Interviewer: The target is dUTP diphosphatase from Thermanaerovibrio velox, or possibly one domain of it, with this sequence: MIIMNMPSVEVRIRRGNGAEDLPLPSQGTPHSSGVDLRSVEEGVLMPGEVRSFGTGLFVEIPPGYEFQVRSRSGLALKNHVMVLNSPGTVDADYRGEIRVILYNAGSEPFEVKRGDRIAQMVLCPGF

The starting design is a 64-residue minibinder: DDDEEFANIFNVYVSKPGITRVVIVYYRRDKDGKLLELEVNFADDFFTEEDRKEIVKLILKELQ

Predicted complex (target, then binder):
């Protein structure tokens, strides 16, 4: 028998800035309450470099909540690449593109390809 | 107000005895409120095809 617990919180989300052919955000693991963010941009992040990458995602978060942009554990462990301002807060009144600020703490160049999963995003109660 | 439509996204906790999974749901409605698009994302293959069909059916019922 299958049981579903329907939440009372929904977020409005759209793709823009050339991200319309990318998949909508999905979970990184089966138990995750967060979704992976994909880059709509490409580039190489050199050792020690900090760069912003657009996701092409725009959200309307209900009052009382925020999104937090967090590092992906795989990138942090294997590539030493992290979200510099983790957790990066997306406030409920923010209407711009969700952007990810990546920092390469490693010694090797890290290539970001369009569509790569570069961060995760979790809906959290804010205040 | 541009050429983009917003979708609604939510997660739902789906359980069988001893097991719970989070399932991510996206849907859109047209201007009249009619369900236009539904996408249900399963993170792994734990649920059988029969389970997945039932889950989608239950979600559709809730979105009516």
């Amino acid at each position: 028998m299958i049981i579903m617990n329907m939440p009372s919180v929904e977020v409005r989300i759209r793709r823009g800035n050339g991200a319309e052919d990318l998949p909508l955000p999905s979970q990184g693991t089966p138990h995750s309450s967060g979704v992976d963010l994909r880059s709509v941009e490409e580039g190489v992040l050199m050792p020690g470099e900090v760069r912003s990458f657009g996701t092409g995602l725009f959200v309307e978060i209900p009052p009382g909540y925020e999104f937090q942009v967090r590092s992906r554990s795989g990138l942090a462990l294997k590539n030493h690449v992290m979200v510099l301002n983790s957790p990066g807060t997306v406030d409920a009144d923010y209407r711009g593109e969700i952007r990810v600020i990546l920092y390469n703490a490693g010694s090797e160049p890290f290539e970001v390809k369009r569509g790569d999963r570069i961060a995760q995003m979790v809906l959290c109660p804010g205040f | 107000d541009d050429d983009e439509e917003f979708a609604n996204i939510f997660n739902v906790y789906v359980s069988k005895p001893g097991i719970t999974r989070v399932v991510i749901v996206y849907y859109r409605r047209d201007k009249d409120g009619k369900l236009l698009e539904l996408e249900v994302n399963f993170a792994d293959d734990f649920f059988t095809e029969e389970d997945r069909k039932e889950i989608v059916k239950l979600i559709l019922k809730e979105l009516q």

Where does it sit on the target?

Designer: Its first strand runs along the target's N-terminal stretch, making backbone hydrogen bonds to I3, N5, V11 and I13. Its helix lies against target I2, M4 and M6, and its second strand meets the target loop from L24 to P30. Every structure and outcome here is a computed prediction, with nothing measured.

Interviewer: With that as the parent sequence, would A7->L, V12->G and Y26->L together hurt how the binder sticks?

Designer: Yes, they're predicted to hurt badly. In the parent, binder A7 pairs with the backbone of target I13, and V12 rests on target M4 and M6. Binder Y26 touches target I13, L24 and P25 and hydrogen-bonds to the P25 backbone. The new design cannot be placed reliably. Glycine may weaken the strand, and leucine lacks tyrosine's hydroxyl, but the blame can't be divided.

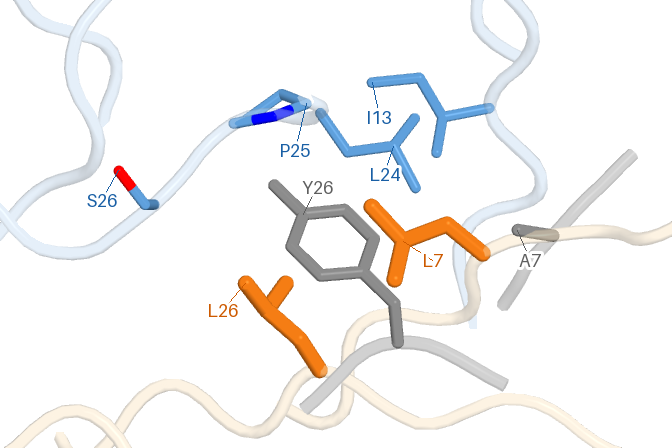
Binder Y26->L and A7->L near target I13, L24, P25 and S26, with old side chains gray, new ones orange and target residues blue. Here and below, any dashes link polar atoms that lie close in one sampled model; the text counts only contacts that most of the models share.

Interviewer: Is L58->V deleterious to binding?

Designer: No, it is predicted to be neutral. On the binder's helix, the shorter valine still reaches target M4, and binder I55 now touches that methionine too, which may make up for the lost bulk. The parent keeps leucine.

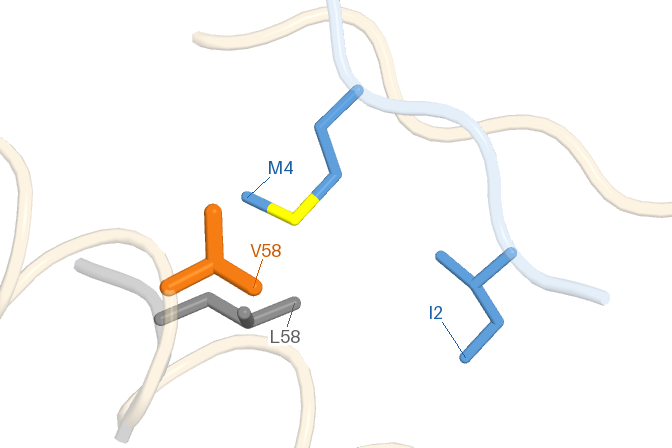
Binder L58->V beside target I2 and M4.

Interviewer: Is binding gained or reduced with E54->M?

Designer: Neither; predicted binding is about unchanged. This helix position leans on target I2 with either side chain. Glutamate's carbon stem may already supply what methionine offers there, and the parent stays as it is.

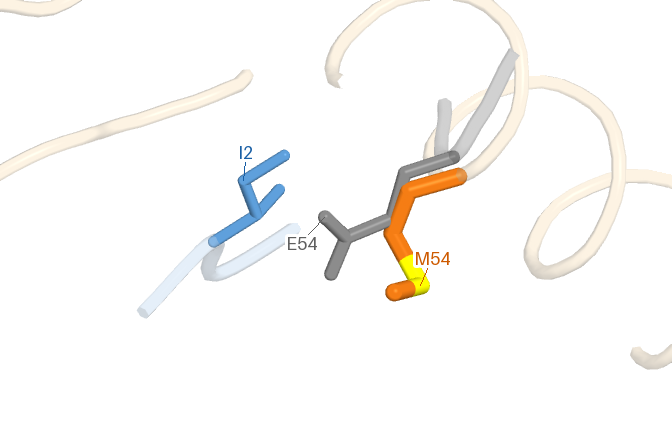
Binder E54->M beside target I2.

Interviewer: Is binding preserved in the I24->V design?

Designer: Yes, essentially preserved in the prediction. Both residues are branched and suit the binder's second strand, and both lie against target Q27. Isoleucine's extra carbon seems to matter little, though it stays in the parent.

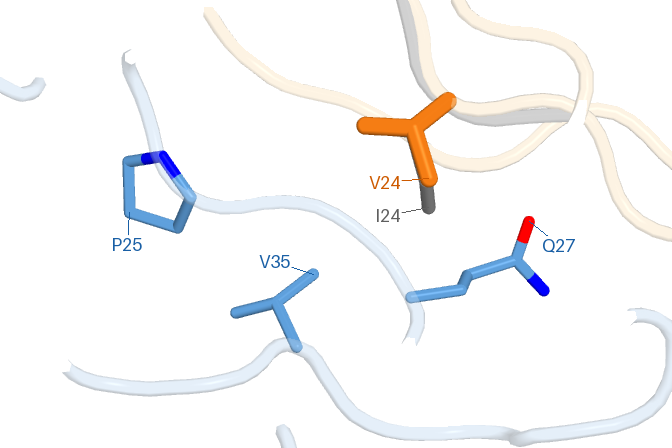
Binder I24->V with target P25, Q27 and V35.

Interviewer: Would E5->S hurt the binder's hold?

Designer: No, no real effect is expected. This loop position only grazes target I13 and R14, before and after. A salt bridge appears between binder D3 and target R12 without evident benefit, and serine is not adopted.

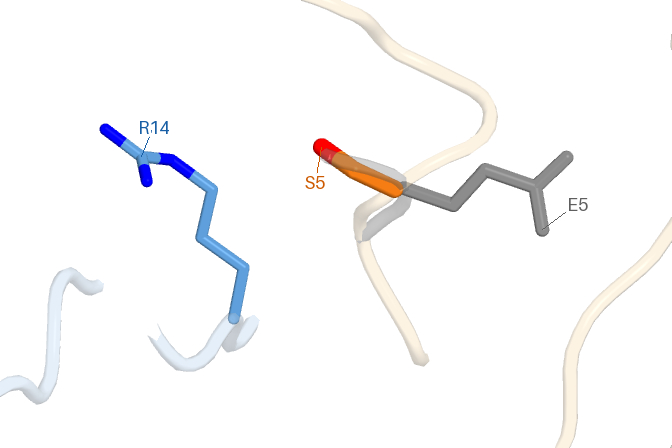
Binder E5->S near target R14.

Interviewer: Is the combination of F6->E, I24->R and E62->K deleterious?

Designer: Yes, it is predicted to be severely deleterious, and it is dropped. In the parent, the binder's F6 ring lies across target R12, I13, R14 and E60, while I24 meets target Q27 and E62 meets target M6. No dependable arrangement emerges for the new design. Replacing hydrophobic side chains with charges plausibly costs packing, but no substitution can be singled out.

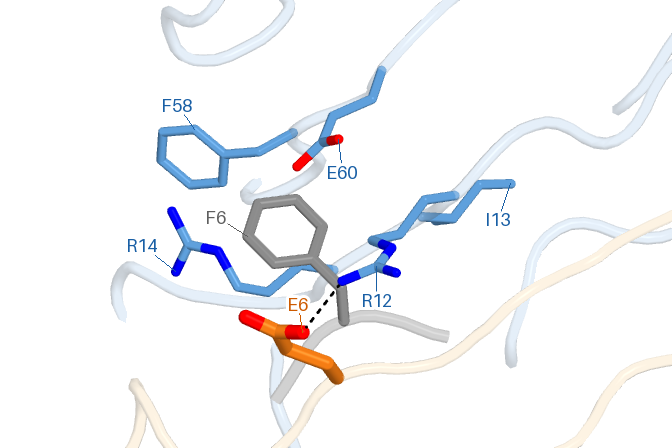
Binder F6->E among target R12, I13, R14, F58 and E60.

Interviewer: Is binding gained or reduced with I9->W?

Designer: Gained, by a large predicted margin. On the binder's first strand, isoleucine pairs with the backbone of target V11 and touches V11 and I13. Tryptophan keeps all of that and also reaches target V35, F67 and M121. Its broad ring seems to fill a hydrophobic hollow that isoleucine only partly occupies. The salt bridge from binder D3 to target R12 also appears, but it brought no clear gain earlier, so packing is the likelier cause. This becomes the parent sequence.

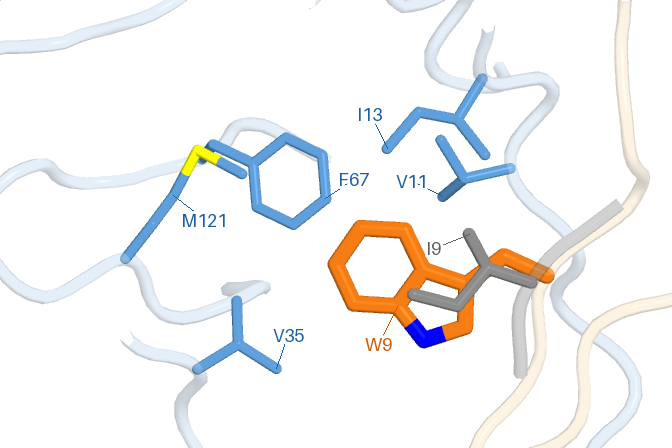
Binder I9->W with target V11, I13, V35, F67 and M121.

Interviewer: Is binding preserved with V12->F, R21->A and D44->G?

Designer: No, predicted binding is greatly reduced, so the parent stands. Phenylalanine keeps valine's contacts with target M4 and M6 and adds P7. However, binder R21 and D44 both rest on target P30, which their small replacements scarcely reach. New contacts, from binder F46 to target P30 and from the binder T20 backbone to target H31, don't rescue the design. Lost packing around the proline or crowding at binder position 12 could be responsible.

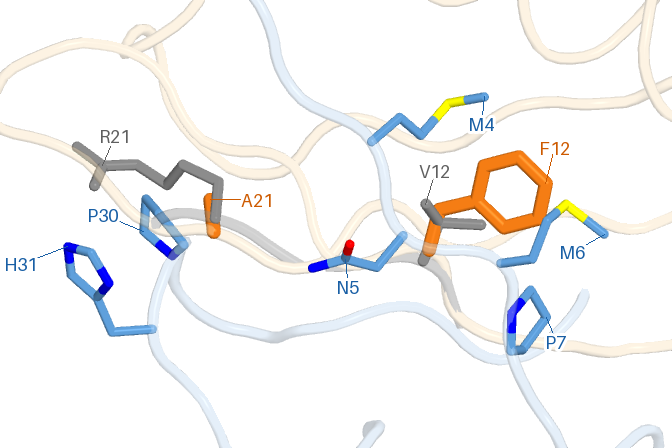
Binder V12->F and R21->A with target M4, N5, M6, P7, P30 and H31.

Interviewer: Would Y13->V hurt how it sticks?

Designer: No, the prediction shows no real effect. This strand residue holds target N5 backbone to backbone, which valine can do as well. Binder Y26 loses its packing against target P25 at little apparent cost. Tyrosine stays.

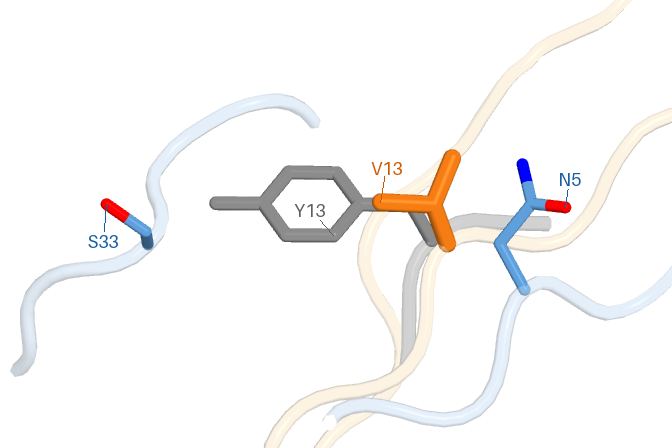
Binder Y13->V near target N5 and S33.

Interviewer: Is L58->V deleterious now that the parent carries W9?

Designer: No, it is again modelled as neutral and isn't kept. Valine still touches target M4, joined by binder I55, while binder E54 slips off target I2. Either aliphatic side chain appears adequate here.

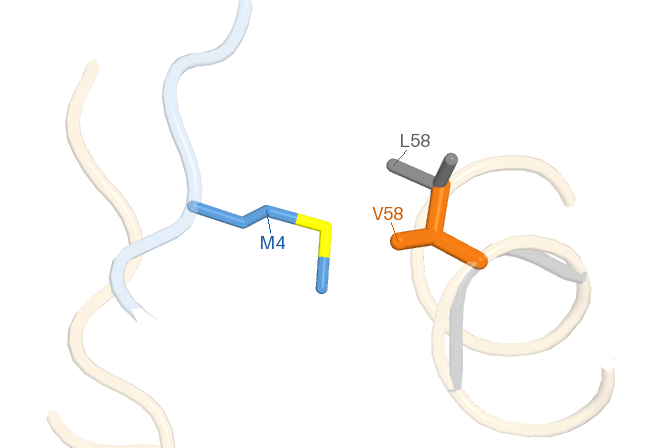
Binder L58->V beside target M4.

Interviewer: Is binding gained or reduced with E62->I?

Designer: Gained, according to the prediction. Near the end of the binder's helix, glutamate touches only target M6, whereas isoleucine meets M4, M6 and P7. A nonpolar side chain probably suits that methionine and proline surface better than a charged one. Nearby, binder F10 and V12 give up target M6, and binder Y13 settles against target N5. I62 joins W9 in the parent sequence.

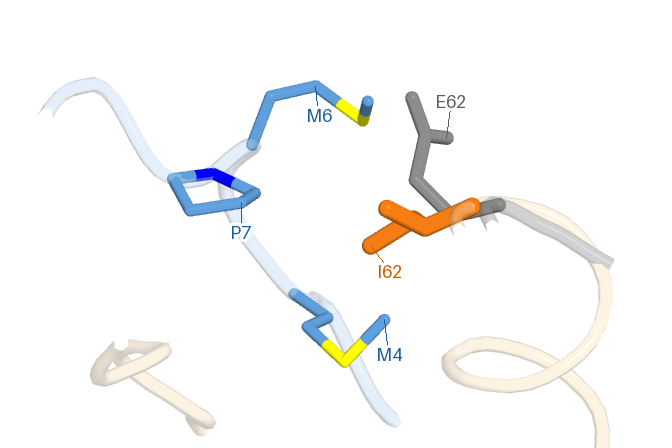
Binder E62->I with target M4, M6 and P7.

Interviewer: Is binding preserved in the D51->F design?

Designer: No, it's predicted to be reduced. This helix position touches target I2 with either residue, so the ring finds no new partner, and binder E54 loses its contact with I2. Along the binder's strand, F10 and V12 regain target M6, F10 leaves target P7, and Y13 shifts its packing from target N5 to P7. The bulk may disturb the fit, though the contacts give no clear explanation. Aspartate stays.

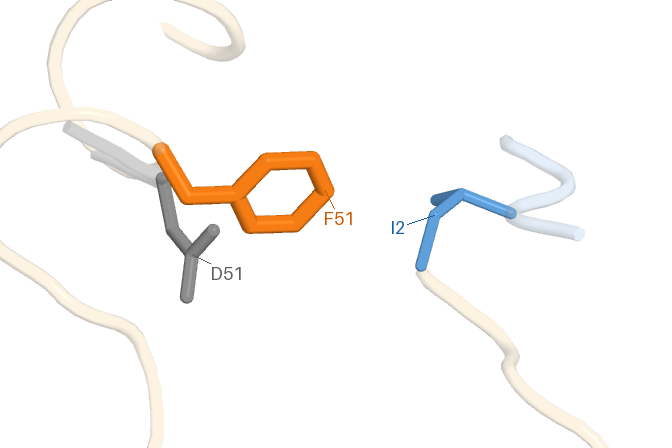
Binder D51->F beside target I2.

Interviewer: Would F6->W hurt the binder's grip?

Designer: No, it is expected to make little difference. Tryptophan keeps this loop position's contacts with target R12, I13, R14 and E60 and extends to F58 and V59. The contacts don't explain why the wider coverage brings no clear gain. The parent is unchanged.

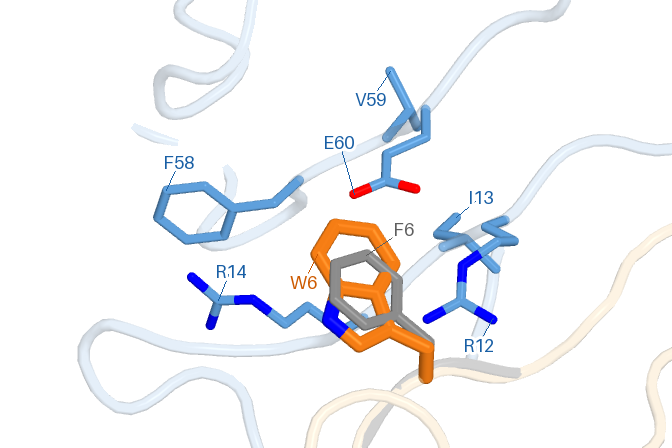
Binder F6->W with target R12, I13, R14, F58, V59 and E60.

Interviewer: Is A7->F deleterious to binding?

Designer: No, it is computed to be neutral. The backbone hydrogen bond to target I13 persists, and the ring reaches target L24. That is a reasonable hydrophobic pairing, but apparently too little to matter alone, so the parent stands.

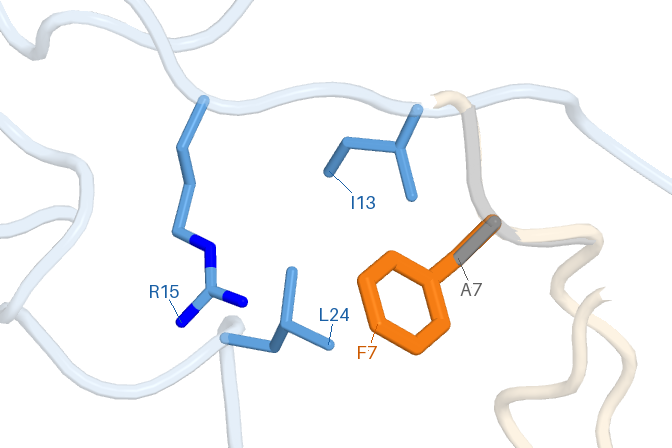
Binder A7->F near target I13, R15 and L24.

Interviewer: Is binding gained or reduced with A7->L?

Designer: Neither; it's about unchanged in the prediction, and leucine isn't adopted. It too keeps the bond to target I13 and reaches target L24, while binder Y26 loses packing on target P25. This tolerance suggests that the earlier loss with A7->L, V12->G and Y26->L owes more to the other substitutions or to the combination.

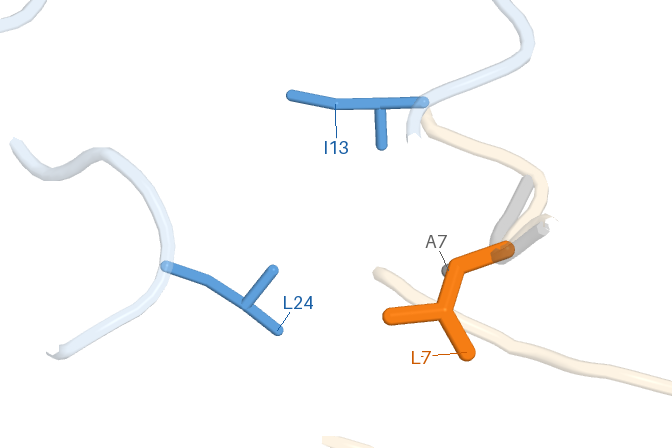
Binder A7->L near target I13 and L24.

Interviewer: Is binding preserved with F6->W, A7->F and P17->R together?

Designer: Preserved and improved, the prediction says. Binder W6 again adds target F58 and V59, and F7 adds target L24. Binder loop position 17 only brushes target M1, as proline or arginine, and the salt bridge from binder D3 to target R12 disappears. The aromatic substitutions, each neutral alone, may add up, or arginine may alter the loop; this design can't separate those explanations. All three enter the parent sequence.

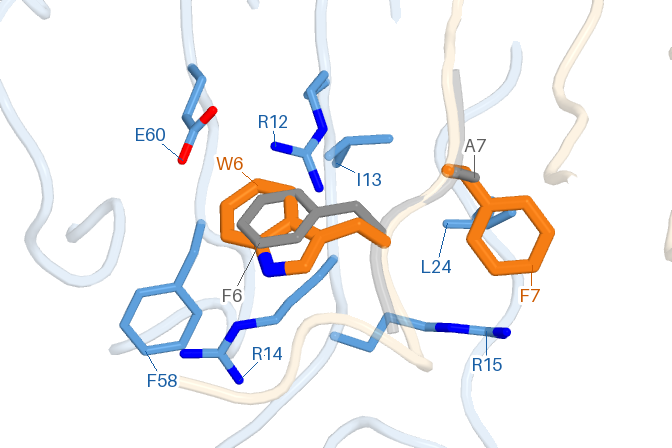
Binder F6->W and A7->F with target R12, I13, R14, R15, L24, F58 and E60.

Interviewer: Would Y13->M hurt how this parent sticks?

Designer: No, no real effect is predicted. Methionine keeps the backbone bond to target N5 and also leans on that residue, and binder I24 picks up target Q27. As with valine, the backbone seems to be what counts at this position. The parent keeps tyrosine.

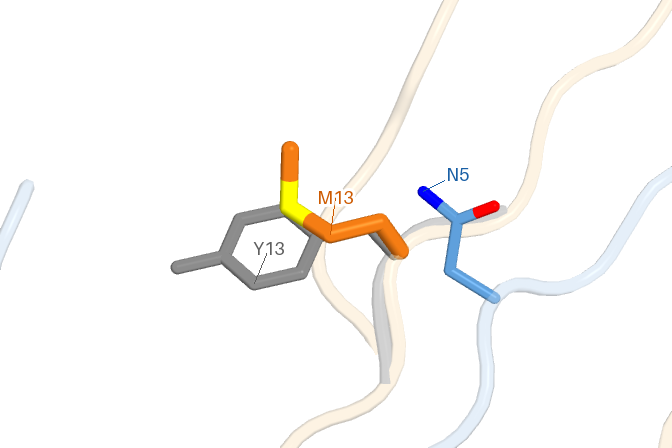
Binder Y13->M beside target N5.

Interviewer: Is I62->F deleterious?

Designer: No, it is neutral in the prediction. Phenylalanine holds target M6 and P7 but lets go of M4, where binder I55 also takes over from I59. Either hydrophobic residue seems to serve on this patch, and isoleucine stays.

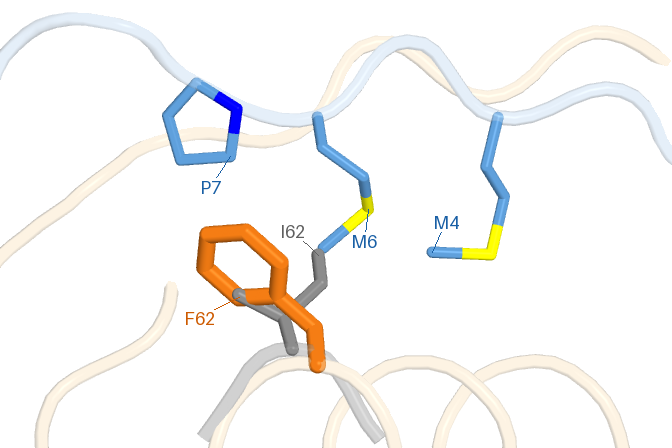
Binder I62->F with target M4, M6 and P7.

Interviewer: Is binding gained or reduced with F10->N?

Designer: Neither; modelled binding is about the same. On the binder's first strand, phenylalanine rests on target P7. Asparagine instead touches target M6 and E10 and hydrogen-bonds to E10 and the P7 backbone. Other contacts shuffle, with binder V12 moving from target P7 to M6 and binder R21 leaving target P30. The new hydrogen bonds may just offset the lost ring packing and the cost of shedding water. It isn't carried forward.

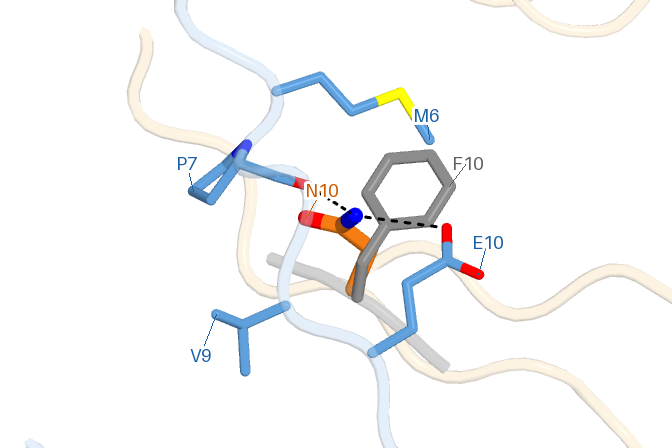
Binder F10->N with target M6, P7, V9 and E10.

Interviewer: Which design comes out best overall?

Designer: The one carrying F6->W, A7->F, I9->W, P17->R and E62->I. It is predicted to bind far better than the start, with a confidently modelled interface. Its sequence is: DDDEEWFNWFNVYVSKRGITRVVIVYYRRDKDGKLLELEVNFADDFFTEEDRKEIVKLILKILQ

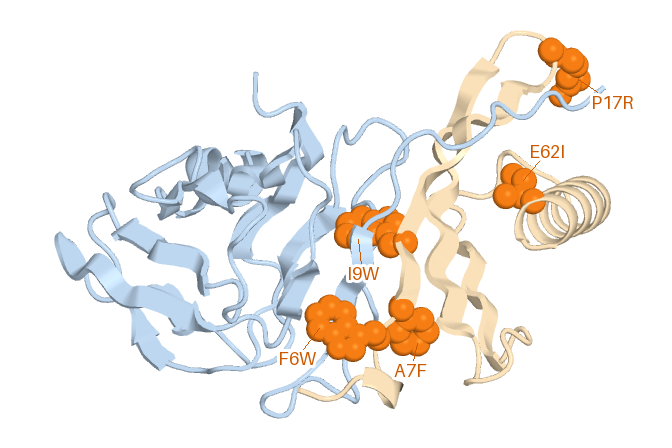
The whole final complex, with the target pale blue, the binder pale orange and side chains that differ from the start as orange spheres.

Interviewer: What does this target want from a binder?

Designer: The predictions favor a strand that pairs with the target's N-terminal stretch through the backbone of binder positions 7, 9, 13 and 15. The clearest side-chain preference is tryptophan at binder position 9, reaching target V11, I13, V35 and F67. Next is a hydrophobic residue at binder position 62, isoleucine or phenylalanine, against target M6 and P7. Binder W6 and F7 extend the packing toward target F58, V59 and L24, though their benefit appears only together and alongside R17.

Binder positions 5, 10, 13, 54 and 58 tolerate the substitutions tried, and position 24 accepts valine. The predictions disfavor phenylalanine at binder position 51, so added hydrophobic bulk is no general recipe. They also suggest keeping binder V12 on the target's N-terminal loop, Y26 against target P25, and R21 and D44 around target P30, and avoiding charges at binder positions 6 and 24. Those last cautions are less certain, because each comes from several substitutions made at once.